Designing an antibody Fv against UspA

The target is the universal stress protein UspA from Halobacteriaceae, or possibly one domain of it. All structures here are computed, and every effect on binding comes from calculation rather than experiment.

Target sequence: MRKILVPVDGSEQADAALAYAIERFSDAEITALHVVDLPQGYFAATAGDPEEIPSVEHHKEEARELLEAVEAEAEQFGGGVETDIATGDPADEILEYASAHDFDEIVIGSRGISGVGRIVFGSVAEKVVRRAEIPVVVVH

Starting design: VH: DVQLQESGPSLVKPSQTLSLTCSVTGDSITGKLWSWIRKFPGNRLEYMGYVISSGYTYYNPSLKSRISITRDTSKNQYYLDLNSVTTEDTATYYCANNYFVYWGQGTLVTVSA VL: DIVLTQSPATLSVTPGNSVSLSCRASQSVLKFVHWYQQKSHESPRLLIKAASERVSGIPSRFSGSGSGTDFTLSINSVETEDFGMYFCQQNLFRSNTFGGGTKLEIK

Folding the sequences together gives this model.
Amino acid sequence: MRKILVPVDGSEQADAALAYAIERFSDAEITALHVVDLPQGYFAATAGDPEEIPSVEHHKEEARELLEAVEAEAEQFGGGVETDIATGDPADEILEYASAHDFDEIVIGSRGISGVGRIVFGSVAEKVVRRAEIPVVVVH
Amino acid sequence: DVQLQESGPSLVKPSQTLSLTCSVTGDSITGKLWSWIRKFPGNRLEYMGYVISSGYTYYNPSLKSRISITRDTSKNQYYLDLNSVTTEDTATYYCANNYFVYWGQGTLVTVSA
Amino acid sequence: DIVLTQSPATLSVTPGNSVSLSCRASQSVLKFVHWYQQKSHESPRLLIKAASERVSGIPSRFSGSGSGTDFTLSINSVETEDFGMYFCQQNLFRSNTFGGGTKLEIK
């Protein structure tokens, strides 16, 4: 069974990547991964305030809500998906998750096509494409 | 069988908030997308947005400063609030779910002074 | 933003004849276009999902085809009960855009 990893963030590009994966890999195990990217200064800004620690759980709860919507959207595309959350730098966590769970491919959305006729990759998609050791499908 | 029913006022004055309720019977609202869609005079349909049981929402960008969609899972209902309405918001409002397989019967809301 | 353009806006047909309705997307929506019928004073009714999958209970004279940007709803041997509005809708993107509709009316 092929294992396909699809990073999601609630954007239209992520939705298109998920729909593509469901349509093209209909017999595969598809996992939608959301990476909670806390700002670099977030822990520094909250280090002296113990009430700010629950805000990490708040961001994770928002991610769970997003993934519930992703599951419902996958049903609209005619497929089911597994979902998971990681915390950290999006590109690093996507690549590490793919390696740690032996994924066969990554299907990821781009930022879109600019009006100048070239594809403009988001920074996460660019880093994943450049650094991945497995095939990456970029969906526009 | 799943049934959806819209309820609320049929007449709203300009600048007020349009508020509607969708009551769902025959299924729980958990685990699915619950949408509002409207049809303008002249038969143009507009997708307004959805809510899921956890409270996560999506709103049509053309409405996002004015729209709120909420739910109450204990009543198996979800709601539409559309702020600052004008006569251009006169439409038949539908609630719907799943590939829009199940639709409510629709409720005409007229915005008039 | 995704635009779905339906043509023609109005289609006059004699019962028994066959017709085709067009829906074109401004960018690819893969196969994720759905077709609805709406008769006067009724809620929309889903006919075809995912471009070509006829919904249970829908007569076999309705069929759909297409992918990417160009989609067609065909009605073979139109019956008097088929007159009304027809809408296409995409759900690849969260905007869930509807087309402007085609009115099917008796000639």
């Amino acid at each position: 069974m092929r294992k396909i990893l699809v990073p999601v963030d609630g954007s239209e590009q992520a939705d298109a990547a998920l729909a593509y994966a469901i349509e093209r890999f209909s017999d595969a195990e598809i996992t939608a991964l959301h990476v909670v990217d806390l700002p670099q200064g977030y822990f520094a800004a909250t280090a002296g305030d113990p009430e700010e620690i629950p805000s990490v759980e708040h961001h994770k709860e928002e991610a769970r809500e997003l993934l519930e919507a992703v599951e419902a959207e996958a049903e609209q595309f005619g497929g089911g998906v597994e979902t998971d959350i990681a915390t950290g730098d999006p590109a690093d966590e996507i690549l590490e998750y793919a390696s740690a769970h032996d994924f066969d491919e990554i299907v990821i959305g781009s930022r879109g096509i600019s009006g100048v006729g070239r594809i403009v990759f988001g920074s996460v998609a660019e880093k994943v494409v450049r650094r991945a050791e497995i095939p990456v499908v970029v969906v526009h | 069988d799943v049934q959806l029913q819209e309820s609320g006022p049929s007449l709203v004055k300009p600048s007020q908030t349009l508020s509607l309720t969708c009551s769902v019977t025959g299924d729980s609202i958990t685990g699915k997308l619950w949408s509002w869609i409207r049809k303008f005079p002249g038969n143009r349909l507009e997708y307004m947005g959805y809510v899921i049981s956890s409270g996560y929402t999506y709103y049509n960008p053309s409405l996002k400063s004015r729209i709120s969609i909420t739910r109450d899972t204990s009543k198996n209902q979800y709601y539409l609030d559309l702020n600052s309405v004008t006569t251009e918001d006169t439409a038949t409002y539908y609630c719907a779910n799943n590939y829009f397989v199940y639709w409510g019967q629709g409720t005409l809301v007229t915005v008039s002074a | 933003d995704i635009v779905l353009t339906q043509s023609p806006a109005t289609l006059s047909v004699t019962p028994g004849n066959s017709v085709s309705l067009s829906c074109r997307a401004s960018q690819s929506v893969l196969k994720f276009v759905h077709w609805y019928q709406q008769k006067s004073h009724e809620s929309p009714r889903l006919l075809i999902k995912a471009a070509s999958e006829r919904v249970s209970g829908i007569p076999s004279r309705f069929s759909g085809s297409g992918s990417g940007t160009d989609f067609t709803l065909s009605i073979n041997s139109v019956e008097t009960e088929d007159f009304g509005m027809y809408f296409c809708q995409q759900n690849l993107f969260r905007s869930n855009t509807f087309g402007g509709g085609t009115k099917l009316e008796i000639k």

HC and LC denote the antibody's heavy and light chains, each numbered sequentially. The starting design sits across two target helices. HC CDR-H2 lies along the one bearing E65 to E73, while CDR-H3 reaches its end near Q76. LC CDR-L1 and CDR-L3 cover the other, around A16 to E23. Each trial modifies the parent sequence, meaning the best design so far.

Trial 1. What follows from F to S at position 93 of the LC, where the CDR-L3 phenylalanine rests against target E12 and A16?

Result: The substitution is predicted to destabilize the complex greatly, and no reliable pose emerges. Serine probably offers too little nonpolar surface to replace the ring.

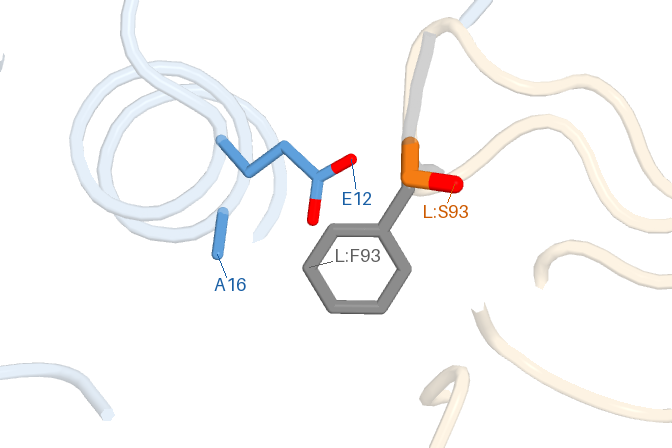
LC F to S at position 93 beside target E12 and A16, with the old side chain gray, the new one orange and target residues blue. Dashes in these pictures mark polar contacts in a single prediction; the text goes by what most predictions agree on, which may be fewer bonds.

Trial 2. How do S to N at position 54 and Y to T at position 56 of the HC fare together with L to F at position 92 of the LC? S54 hydrogen-bonds to target E68, Y56 lies against E65, L66 and A69, and L92 touches A16.

Result: Severe destabilization is predicted. The antibody cannot be placed with confidence, and no single substitution can be blamed.

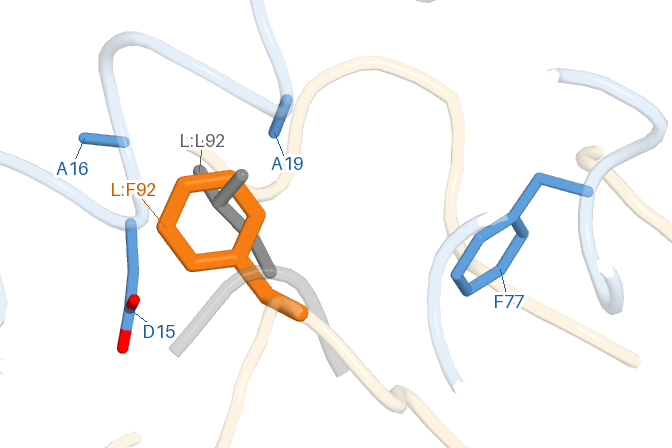
LC L to F at position 92, with target D15, A16, A19 and F77.

Trial 3. LC F32, in CDR-L1, contacts target A19 and F77. What does F to V at position 32 do?

Result: Valine is predicted to destabilize the complex sharply, leaving the pose uncertain. Its short, branched side chain may be unable to span this hydrophobic patch.

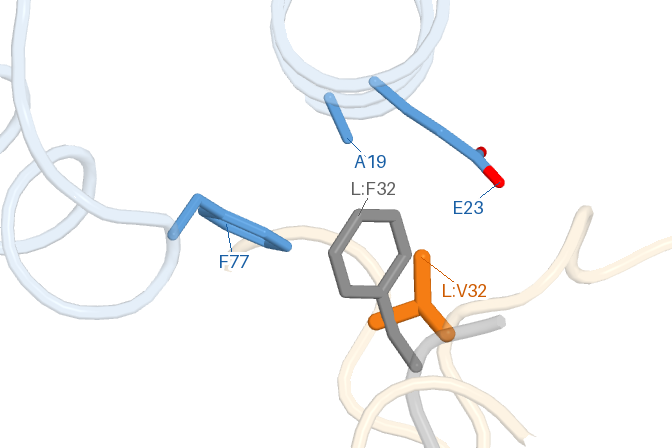
LC F to V at position 32, with target A19, E23 and F77.

Trial 4. What about S to Y at position 54 of the HC, replacing the serine that hydrogen-bonds to target E68?

Result: The prediction is a much less stable complex, with no dependable pose. Tyrosine keeps a hydroxyl but probably holds it too far out to make the same bond.

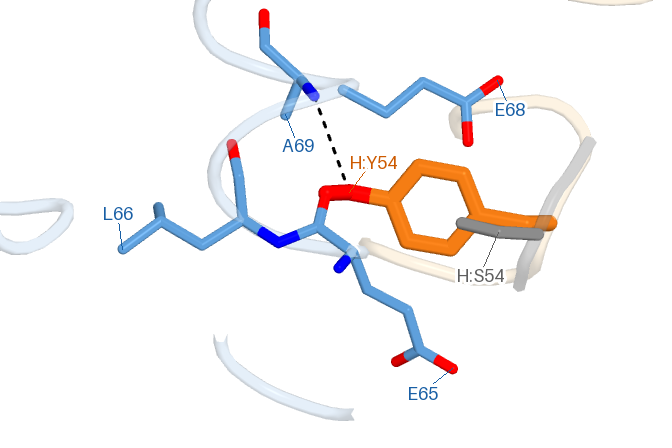
HC S to Y at position 54, with target E65, L66, E68 and A69.

Trial 5. What happens with S to R at position 54 and Y to F at position 56 of the HC, plus F to W at position 32 of the LC? The old residues meet target E68, the E65/L66/A69 surface and the A19/F77 patch, respectively.

Result: Together they are predicted to destabilize the complex heavily. Without a trustworthy pose, contacts cannot reveal the cause.

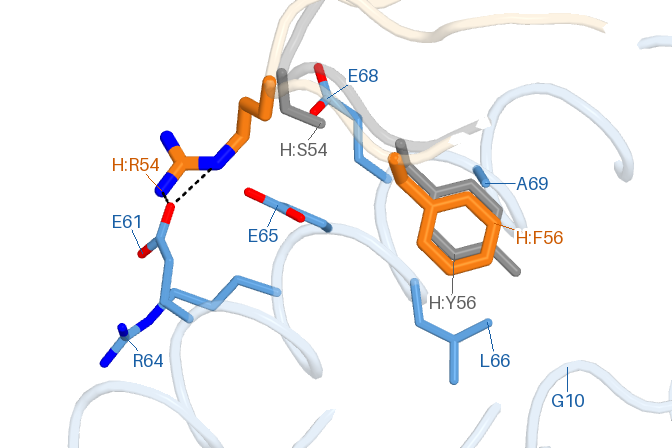
HC Y to F at position 56 and S to R at position 54, with target residues including E61, E65, E68 and A69.

Trial 6. LC R94 forms salt bridges with target D15 and E73 and a hydrogen bond to the G10 backbone. What is the effect of R to V at position 94?

Result: Predicted stability falls steeply, and no clear pose is found. Valine lacks the charge and reach that likely let arginine link both helices.

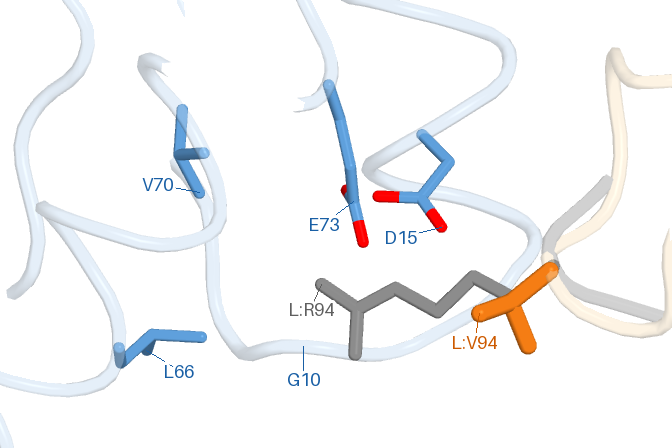
LC R to V at position 94, with target residues including G10, D15 and E73.

Trial 7. How does L to F at position 30 of the LC affect a CDR-L1 site that leans on target A19 and Y20?

Result: It is predicted to stabilize the complex and joins the parent sequence. F30 keeps those contacts and adds E23, probably because a broad ring covers more of the helix. The LC K31 backbone gains a hydrogen bond to E23 and LC F32 reaches I22, while HC Y99 loses its bond to the Q76 backbone.

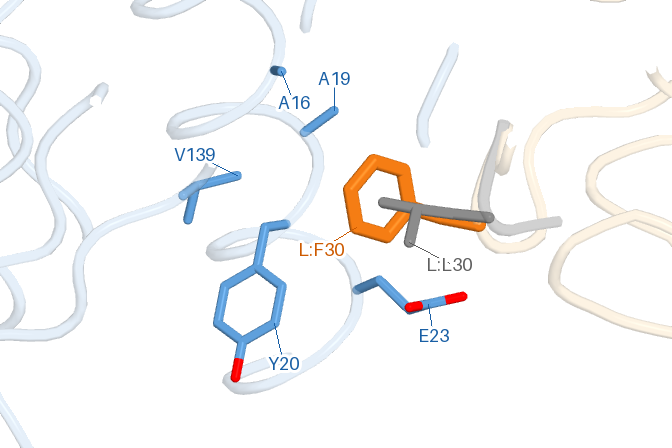
LC L to F at position 30, with target residues including A19, Y20 and E23.

Trial 8. With LC F32 now touching target A19, I22 and F77, what comes of F to M at position 32?

Result: Methionine is predicted to destabilize the complex. It retains only F77, suggesting that in this parent it fills the patch less fully than the ring.

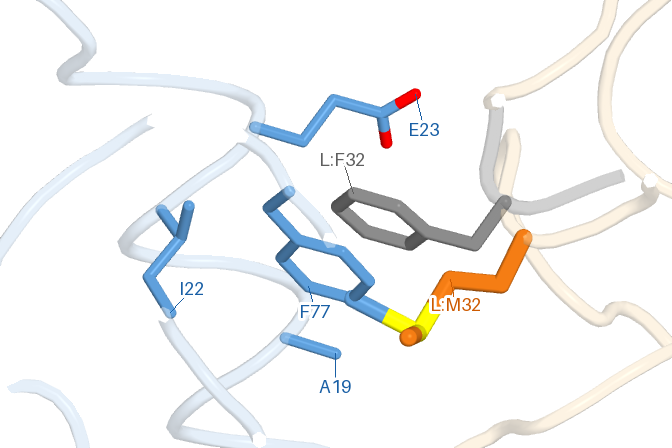
LC F to M at position 32, with target A19, I22, E23 and F77.

Trial 9. What does S to R at position 54 of the HC do alone, in place of the serine bonded to target E68?

Result: The complex is predicted to be less stable. Arginine forms salt bridges with E61 and E68, while LC F32 loses I22. The contacts do not fully explain this, but exposed salt bridges may not repay the cost of ordering a long side chain.

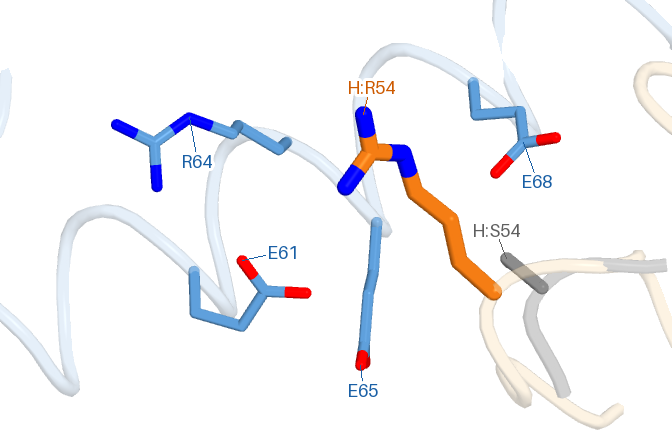
HC S to R at position 54, with target E61, R64, E65 and E68.

Trial 10. HC Y99, in CDR-H3, rests against target Q76. What follows from Y to S at position 99?

Result: Stabilization is predicted, and the substitution is kept. S99 has no persistent target contact, but the HC N98 backbone now hydrogen-bonds to Q76, HC F100 touches Q76 and LC N91 meets F77. Removing the ring may let these neighbors settle closer.

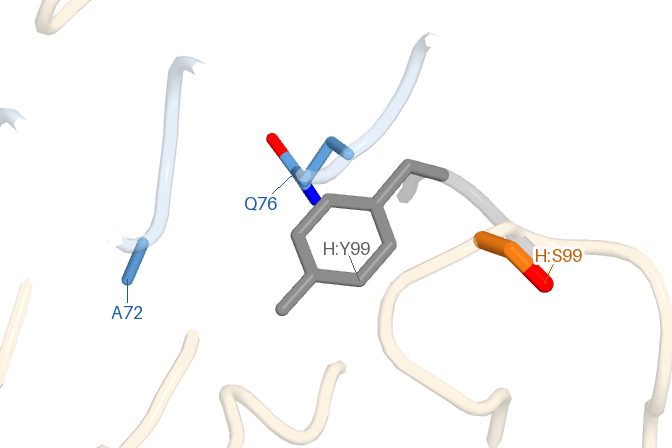
HC Y to S at position 99, with target A72 and Q76.

Trial 11. How does Y to N at position 56 of the HC fare, where the tyrosine lies against target E65 and A69?

Result: Asparagine is predicted to stabilize the complex and is carried forward. It hydrogen-bonds to E68 and the E65 backbone, although LC N91 loses a bond to Q76. A compact amide seems to suit this acidic stretch better than a ring.

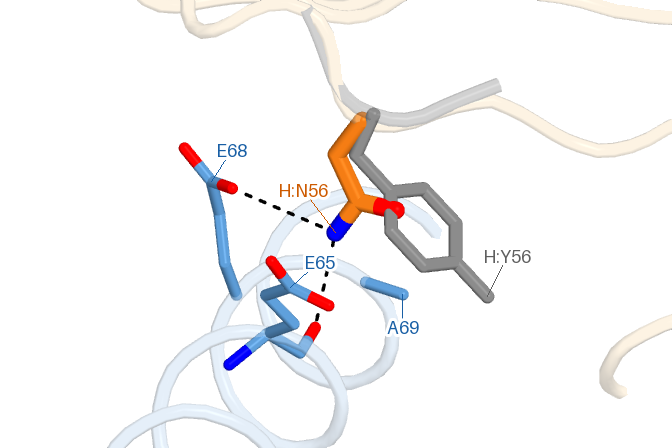
HC Y to N at position 56, with target E65, E68 and A69.

Trial 12. LC L92 now only grazes target A19, E73 and F77. What does L to Y at position 92 do?

Result: Predicted stability is essentially unchanged, so the parent sequence stays. Y92 contacts D15 and A19 and hydrogen-bonds to the A16 backbone, but LC F93 loses V70 and A74. Gains and losses may cancel.

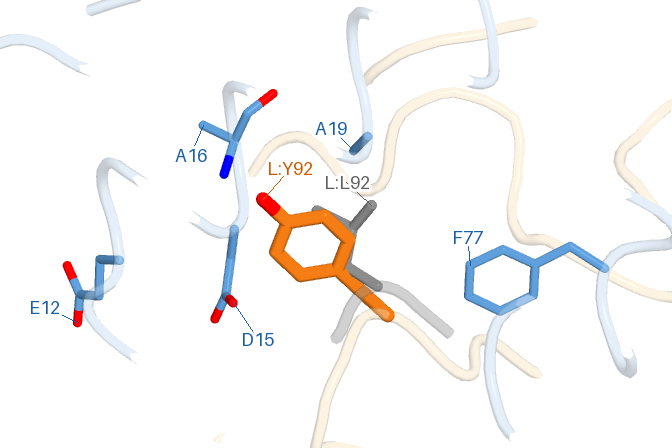
LC L to Y at position 92, with target residues including D15, A16 and A19.

Trial 13. LC F93 now sits between the helices, among target D15, L18, A19, V70, E73, A74 and F77. What about F to N at position 93?

Result: A large destabilization is predicted, with no credible pose. Like serine, asparagine is probably too small and polar for this site.

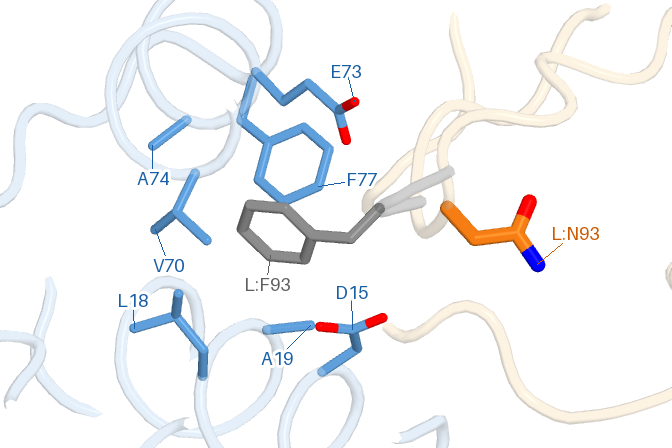
LC F to N at position 93, laid onto the earlier design's pose, with target residues including L18, A19, V70 and F77.

Trial 14. What is the joint effect of F to Y at position 100 of the HC, with F to M at position 32 and N to L at position 91 of the LC? F100 touches target Q76, F32 meets A19, I22, E23 and F77, and N91 contacts F77.

Result: The set is predicted to stabilize the complex and is adopted. Y100 keeps Q76, M32 keeps A19 and F77, and L91 keeps F77. LC H34 newly hydrogen-bonds to Q76 and touches F77, while the backbone bonds from HC N98 and LC K31 disappear. Repacking around F77 may be responsible, but no single substitution can be credited, and methionine alone was unfavorable in an earlier parent.

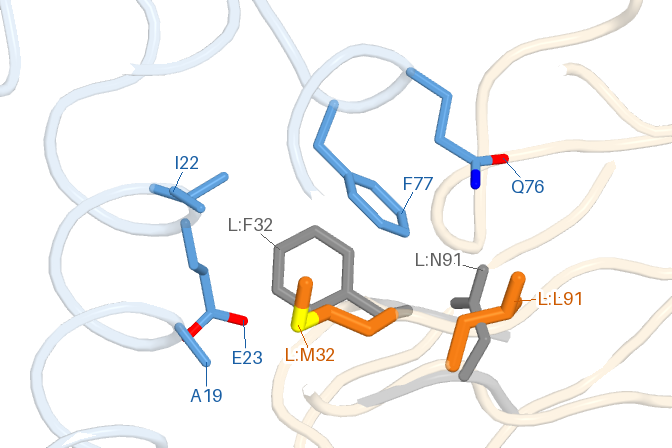
LC F to M at position 32 and N to L at position 91, with target A19, I22, E23, Q76 and F77.

This design is the best overall, predicted to form a far more stable complex than the start, with a confidently modelled interface. It carries HC N56, S99 and Y100 and LC F30, M32 and L91.

Final design: VH: DVQLQESGPSLVKPSQTLSLTCSVTGDSITGKLWSWIRKFPGNRLEYMGYVISSGNTYYNPSLKSRISITRDTSKNQYYLDLNSVTTEDTATYYCANNSYVYWGQGTLVTVSA VL: DIVLTQSPATLSVTPGNSVSLSCRASQSVFKMVHWYQQKSHESPRLLIKAASERVSGIPSRFSGSGSGTDFTLSINSVETEDFGMYFCQQLLFRSNTFGGGTKLEIK

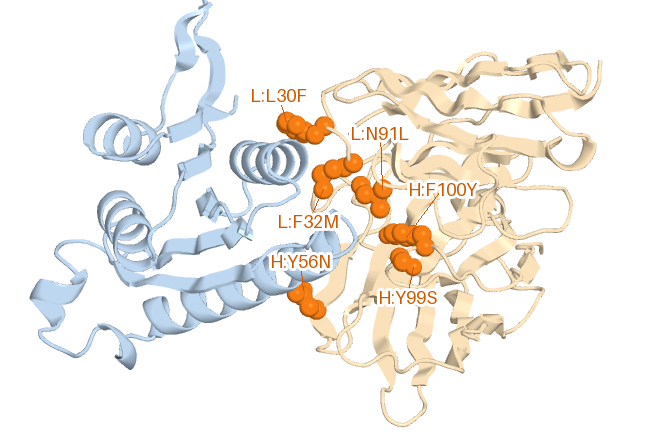
The whole final complex, with the target pale blue, the antibody pale orange and side chains that differ from the start as orange spheres.

For this target, the predictions favor a hydrophobic center with polar anchors. LC position 93 suits a phenylalanine between the helices, LC 94 an arginine reaching target D15 and G10, and LC 30 an aromatic ring over A19 and Y20. Target F77 is best surrounded by sizable nonpolar side chains at LC 32 and 91, though methionine at 32 is supported only in combination. Near target E68, compact hydrogen-bond donors are preferred: serine at HC 54 and asparagine at HC 56. HC 99 does better as serine than tyrosine, leaving Q76 to its neighbors. The predictions argue against small polar residues at LC 93, valine at LC 32 or 94, and bulky residues at HC 54, even one whose charge complements the target.